The target is a bacterial HPr domain-containing protein.

Target sequence: MKEKIIVVLNKMGLHARPTAMLVQITNGYQSTVKILKDDFEVDAKSIMGIMTLAAGQGSKLNFVADGPDENEVLVAIENFFKSQFGE

Starting binder sequence: SAAFRRALLERAARAADEAILRALQNGKEEGGRLTIPPEDREAVLGAFRAFQAVFGDPEFLGLIDRLARVSDNDFFDVLDPVAERFRELIHQ

Nothing here is measured in a lab: both the structures and the effects on binding are computational predictions.

## Trial 1: D to F at position 17

Predicted binding with D to F at position 17 trails far behind that of the parent sequence, the best design so far. On the binder's first helix, D17 hydrogen bonds to target S46 and to the backbone of target I47 and M48. Phenylalanine's bulky side chain cannot make those bonds, which may be why the variant has no reliable placement on the target. D17 stays.

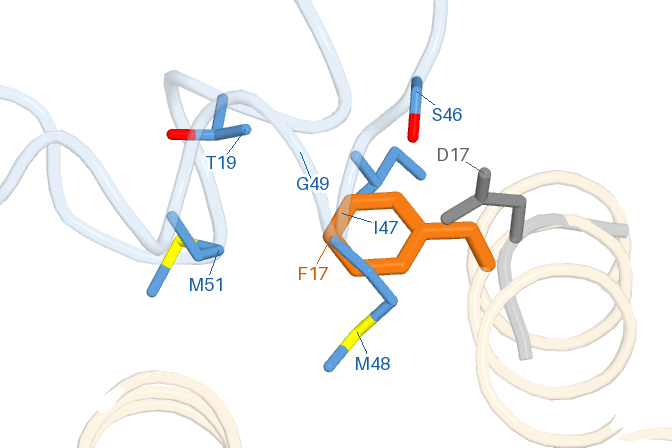
D to F at position 17, overlaid on the parent pose near target S46, I47 and M48, with the old side chain gray, the new one orange and target residues blue. Throughout, dashed lines are the polar contacts of just the one model drawn; the text goes by what most predictions agree on, which may be fewer bonds.

## Trial 2: D to L at position 80

For D to L at position 80, the model expects binding to fall sharply. D80, on the binder's fourth helix, hydrogen bonds to target H15 and the backbone of target A16. Leucine rests against target M51 instead, and several other contacts shift. The greasy contact seems a poor trade for the polar ones, so D80 stays.

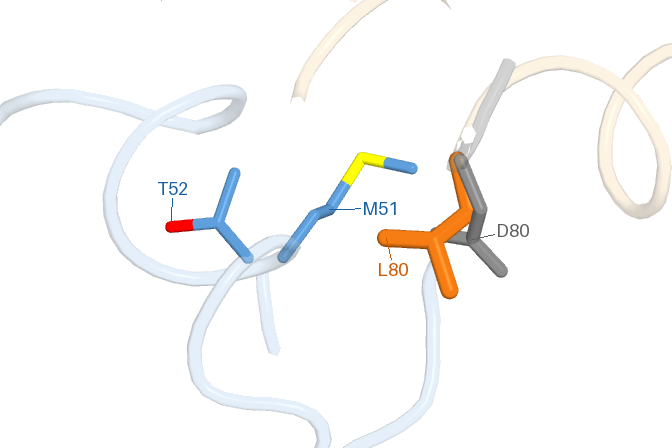
D to L at position 80 near target M51 and T52, with the parent overlaid on the new pose.

## Trial 3: D to Y at position 17

Our model estimates that D to Y at position 17 greatly diminishes binding. No convincing bound arrangement emerges. Tyrosine can hydrogen bond, but its hydroxyl sits at the end of a large ring, probably too far out to replace aspartate beside target S46. The edit is dropped.

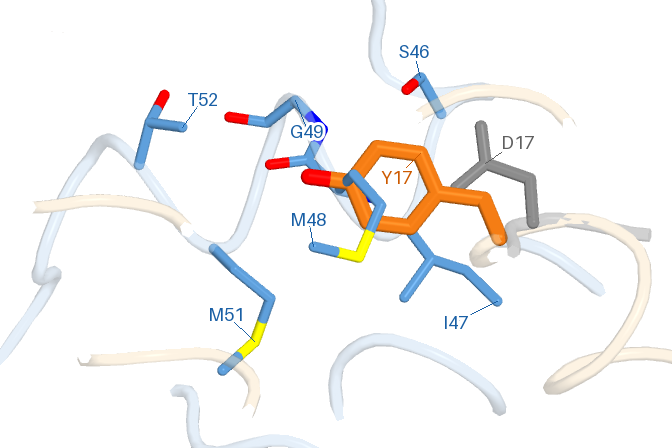
D to Y at position 17, overlaid on the parent pose near target S46, I47 and M48.

## Trial 4: F to H at position 86

Here's the takeaway for F to H at position 86: predicted binding improves. Both rings reach from the fourth helix to target M48, while binder I90 loses its contact with target T52. A smaller, more polar ring may suit this spot, though the contacts don't explain the gain. H86 joins the parent sequence.

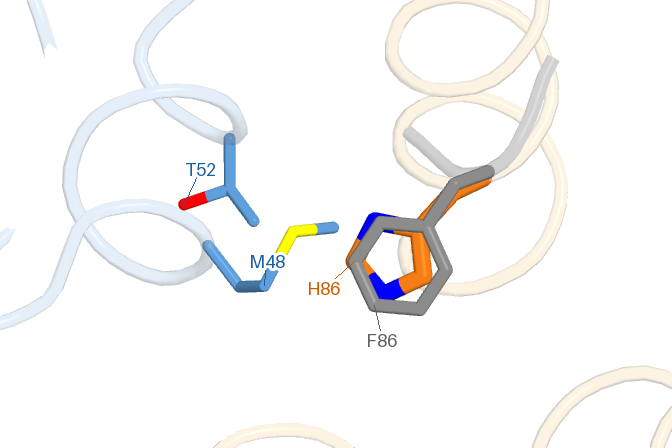
F to H at position 86, beside target M48 and T52.

## Trial 5: I to Y at position 20

With I to Y at position 20, modelled binding falls far short of the parent sequence's. Either residue touches target I47 from the first helix, but the tyrosine variant sits differently on the target. That suggests the ring doesn't fit the original arrangement. I20 stays.

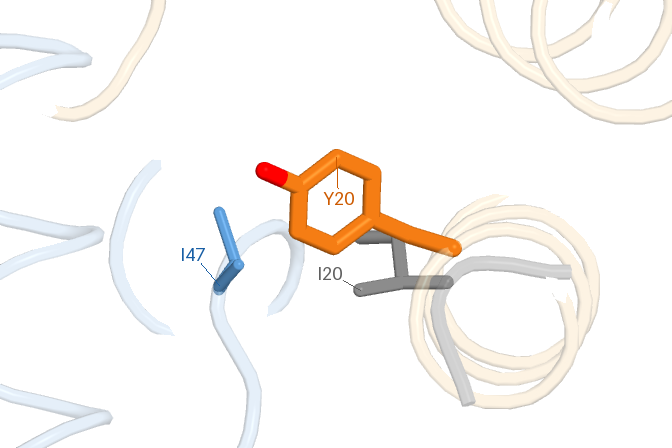
I to Y at position 20 near target I47, with the parent overlaid on the new pose.

## Trial 6: I to W at position 20

For I to W at position 20, the model expects a steep drop in binding. Where isoleucine nestles against target I47, tryptophan leaves the binder's placement uncertain. As with tyrosine, excess bulk is the likely problem, and the edit is set aside.

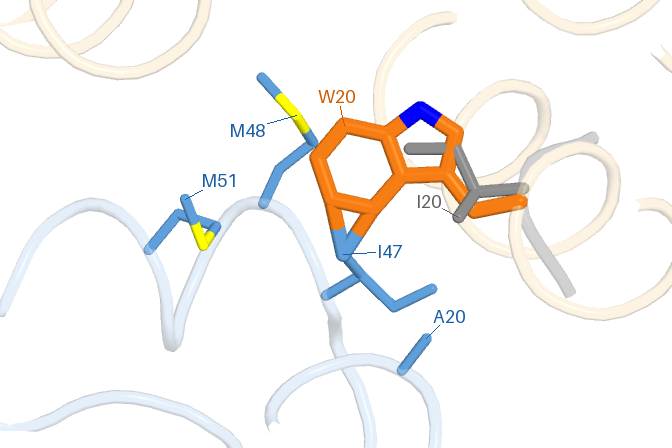
I to W at position 20, with target A20, I47, M48 and M51.

## Trial 7: A to F at position 83

Our model estimates that A to F at position 83 leaves binding about the same. On the fourth helix, alanine touches target M51, and phenylalanine adds target A16, I47 and M48. Meanwhile, binder L79 loses target A16, and binder D80 loses its hydrogen bond to target H15. The gains and losses may cancel. A83 stays.

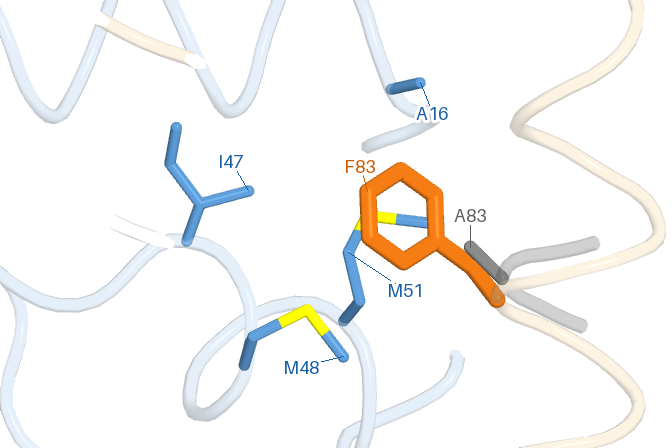
A to F at position 83, among target A16, I47, M48 and M51.

## Trial 8: F to I at position 51

The takeaway for F to I at position 51 is that predicted binding deteriorates. F51 reaches from the second helix to target M48, whereas isoleucine makes no lasting target contact, perhaps because it is shorter. Binder D17 picks up packing against M48, but binder D80's bond to target H15 disappears. F51 stays.

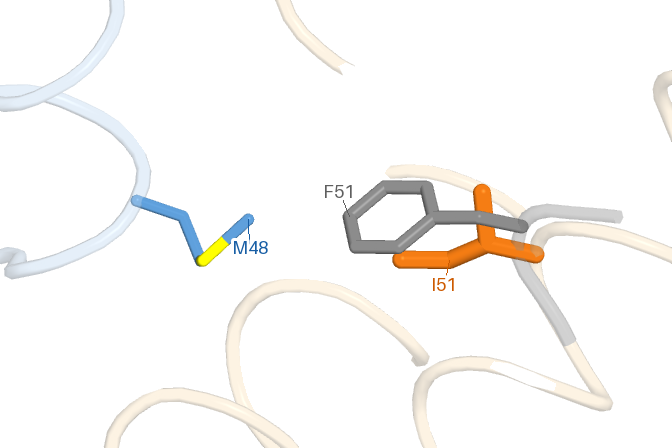
F to I at position 51, with target M48.

## Trial 9: F to L at position 51

Computed binding with F to L at position 51 trails that of the parent sequence. Leucine also fails to maintain the contact with target M48, and binder H91 loses touch with target F40. Being hydrophobic is apparently not enough without phenylalanine's reach and shape, so the edit is dropped.

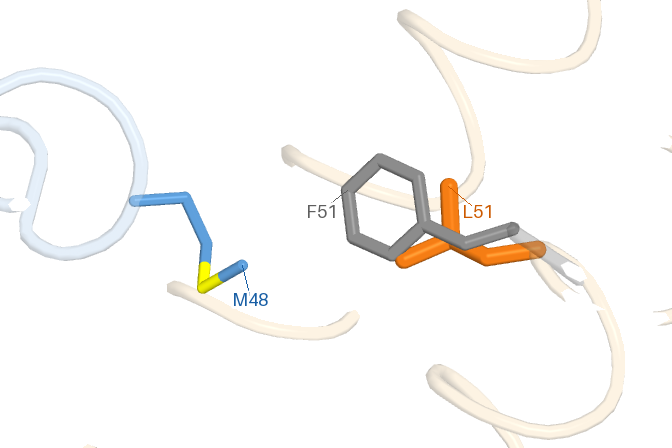
F to L at position 51, with target M48.

## Trial 10: E to G at position 29

For E to G at position 29, the model expects binding to fall a long way. E29 lies on a binder strand and has no consistent target contact, yet the glycine variant cannot be placed with confidence. The contacts don't explain this, although glycine's flexibility could unsettle the strand. E29 stays.

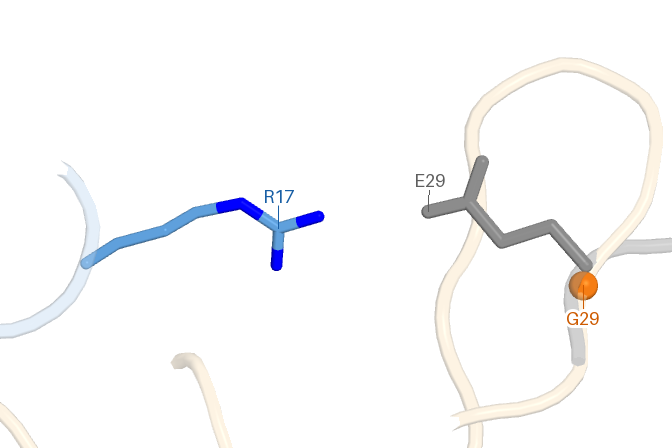
E to G at position 29, overlaid on the parent pose, with target R17.

## Trial 11: A to G at position 16

Our model estimates that A to G at position 16 strongly diminishes binding. The binder's A16 sits against target M48, which glycine only grazes. Removing the methyl group probably costs both packing and stability in the first helix, since glycine is a poor helix former. The alanine is kept.

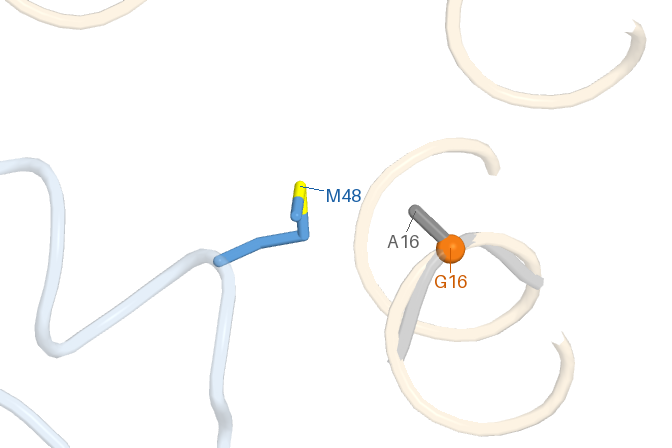
A to G at binder position 16, beside target M48.

## Trial 12: L to S at position 24

Here's the takeaway for L to S at position 24: predicted binding deteriorates badly. This first-helix leucine lies against target A20 and Q24, while serine offers a hydrogen bond to Q24. Elsewhere, binder F76 gains contact with target A16, and binder D80 loses its bond to target H15. The new bond seems unable to repay the lost packing. L24 stays.

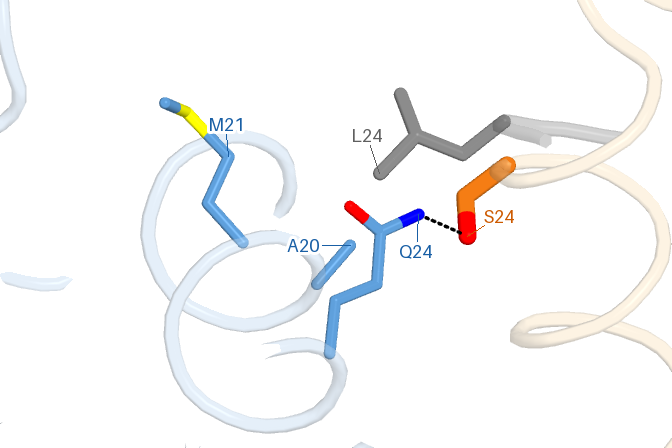
L to S at position 24, with target A20, M21 and Q24.

## Trial 13: A to S at position 13

Predicted binding with A to S at position 13 resembles that of the parent sequence. Alanine, on the first helix, contacts target M48, while serine just brushes it and target S46. Binder L21 and H91 lose contact with target I47 and F40, respectively, at little apparent cost. With no clear gain, A13 stays.

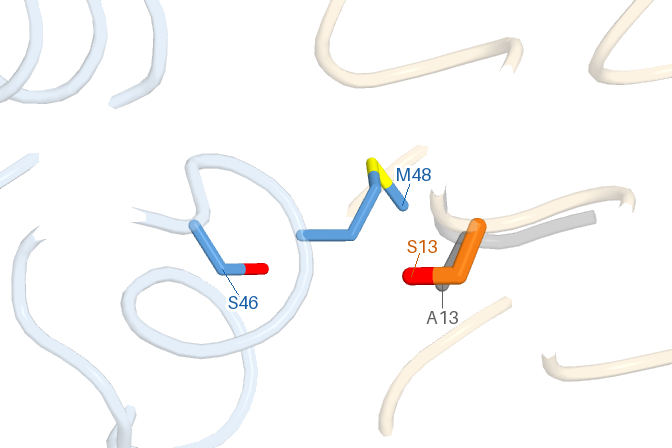
A to S at position 13, near target S46 and M48.

## Trial 14: D to S at position 17

For D to S at position 17, the model expects much weaker binding. Serine keeps the hydrogen bonds to target S46 and the backbone of I47 and M48. However, binder L21 loses target V23 and I47, and binder D80 loses its bond to target H15. Keeping the same partners seems insufficient, and aspartate's charge or exact reach may matter too. The edit is dropped.

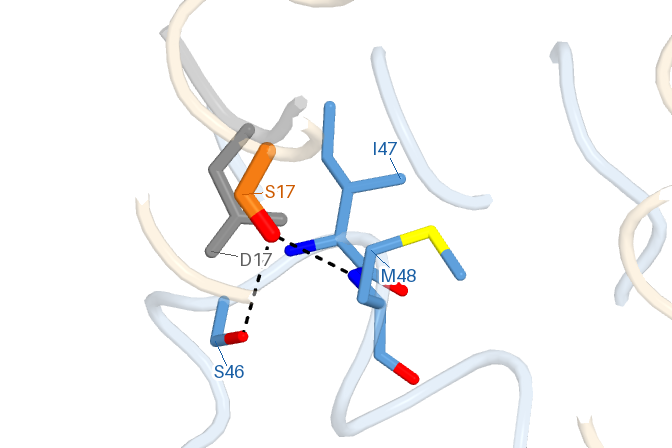
D to S at position 17, with target S46, I47 and M48.

## Trial 15: F to Y at position 51

Our model estimates that F to Y at position 51 sharply reduces binding. Tyrosine loses the steady contact with target M48, as does binder A16, although binder I20 gains one. Binder L79 also loses target A16, and binder D80's bond to target H15 goes. The added hydroxyl may be hard to accommodate in these hydrophobic surroundings. F51 stays.

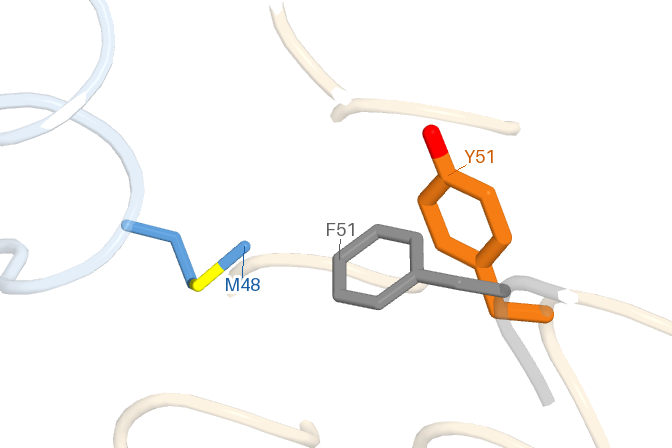
F to Y at position 51, with target M48.

## Trial 16: A to V at position 23

The takeaway for A to V at position 23 is that predicted binding improves greatly. Neither residue makes a lasting target contact from this spot on the first helix, so the contacts offer no explanation. Valine might fill space within the binder and steady its fold. V23 joins H86 in the parent sequence.

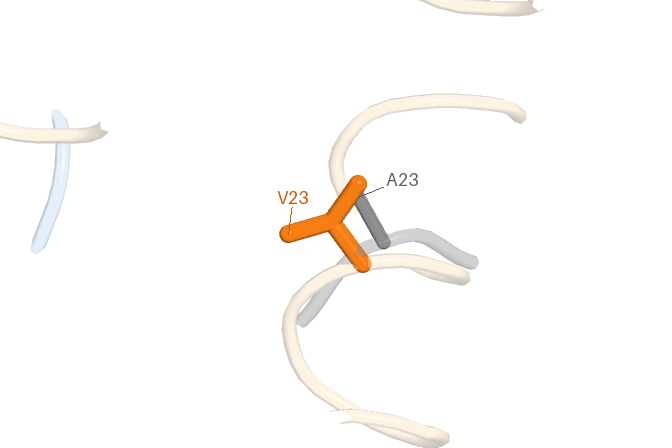
A to V at binder position 23, with no target residue close enough to show.

## Trial 17: D to E at position 17

Modelled binding with D to E at position 17 lags far behind that of the parent sequence. Glutamate keeps the negative charge, but the variant has no dependable bound position. Its extra carbon probably pushes the carboxylate out of line with target S46 and the neighboring backbone. D17 stays.

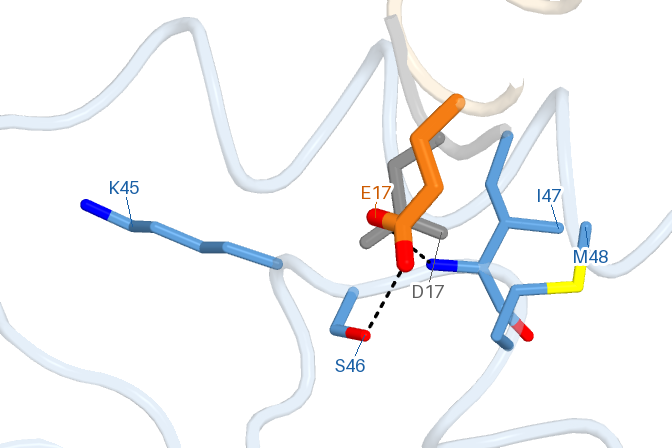
D to E at position 17, with target K45, S46, I47 and M48.

## Trial 18: F to W at position 76

For F to W at position 76, the model expects binding to rise. On the fourth helix, phenylalanine lies against target A16 and R17. Tryptophan keeps both and extends to target A20, so its larger ring plausibly helps by covering more of that target helix. W76 is carried forward.

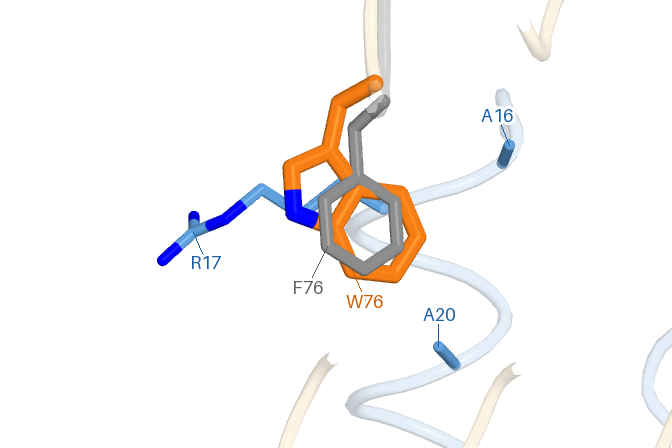
F to W at position 76, with target A16, R17 and A20.

## What this target wants from a binder

The best design in the series combines F to H at position 86, A to V at position 23 and F to W at position 76. Its predicted binding is far better than the starting binder's, and its interface is modelled with confidence.

Final binder sequence: SAAFRRALLERAARAADEAILRVLQNGKEEGGRLTIPPEDREAVLGAFRAFQAVFGDPEFLGLIDRLARVSDNDFWDVLDPVAERHRELIHQ

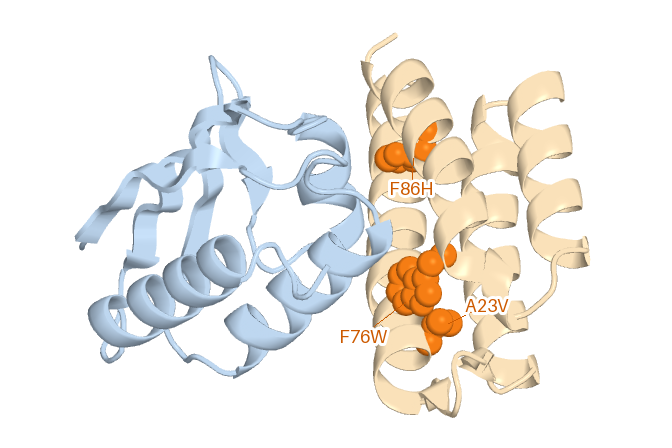
The final complex, with the target pale blue, the binder pale orange and the side chains that differ from the start as orange spheres.

The predictions favor two aspartate anchors on the binder. D17 meets target S46 and the backbone of I47 and M48, and seems to need both its charge and its length, since aromatic rings, serine and glutamate all fare far worse. D80 meets target H15 and the backbone of A16, where leucine is a poor substitute.

Around those anchors, the predictions favor hydrophobic side chains of the right size. Binder A16, F48 and the more polar H86 gather around target M48. Binder I20 fits against target I47 where large rings apparently cannot, while binder L21 and L24 cover the target helix around Q24. A larger ring pays off at binder position 76, over target A16, R17 and A20, but brings no clear gain at position 83.

Binder residues without a steady target contact in the final model matter too. The predictions prefer valine to alanine at position 23, and phenylalanine to isoleucine, leucine or tyrosine at position 51. They also argue against glycine at binder positions 16 and 29, and against trading the packing of L24 for a small polar side chain.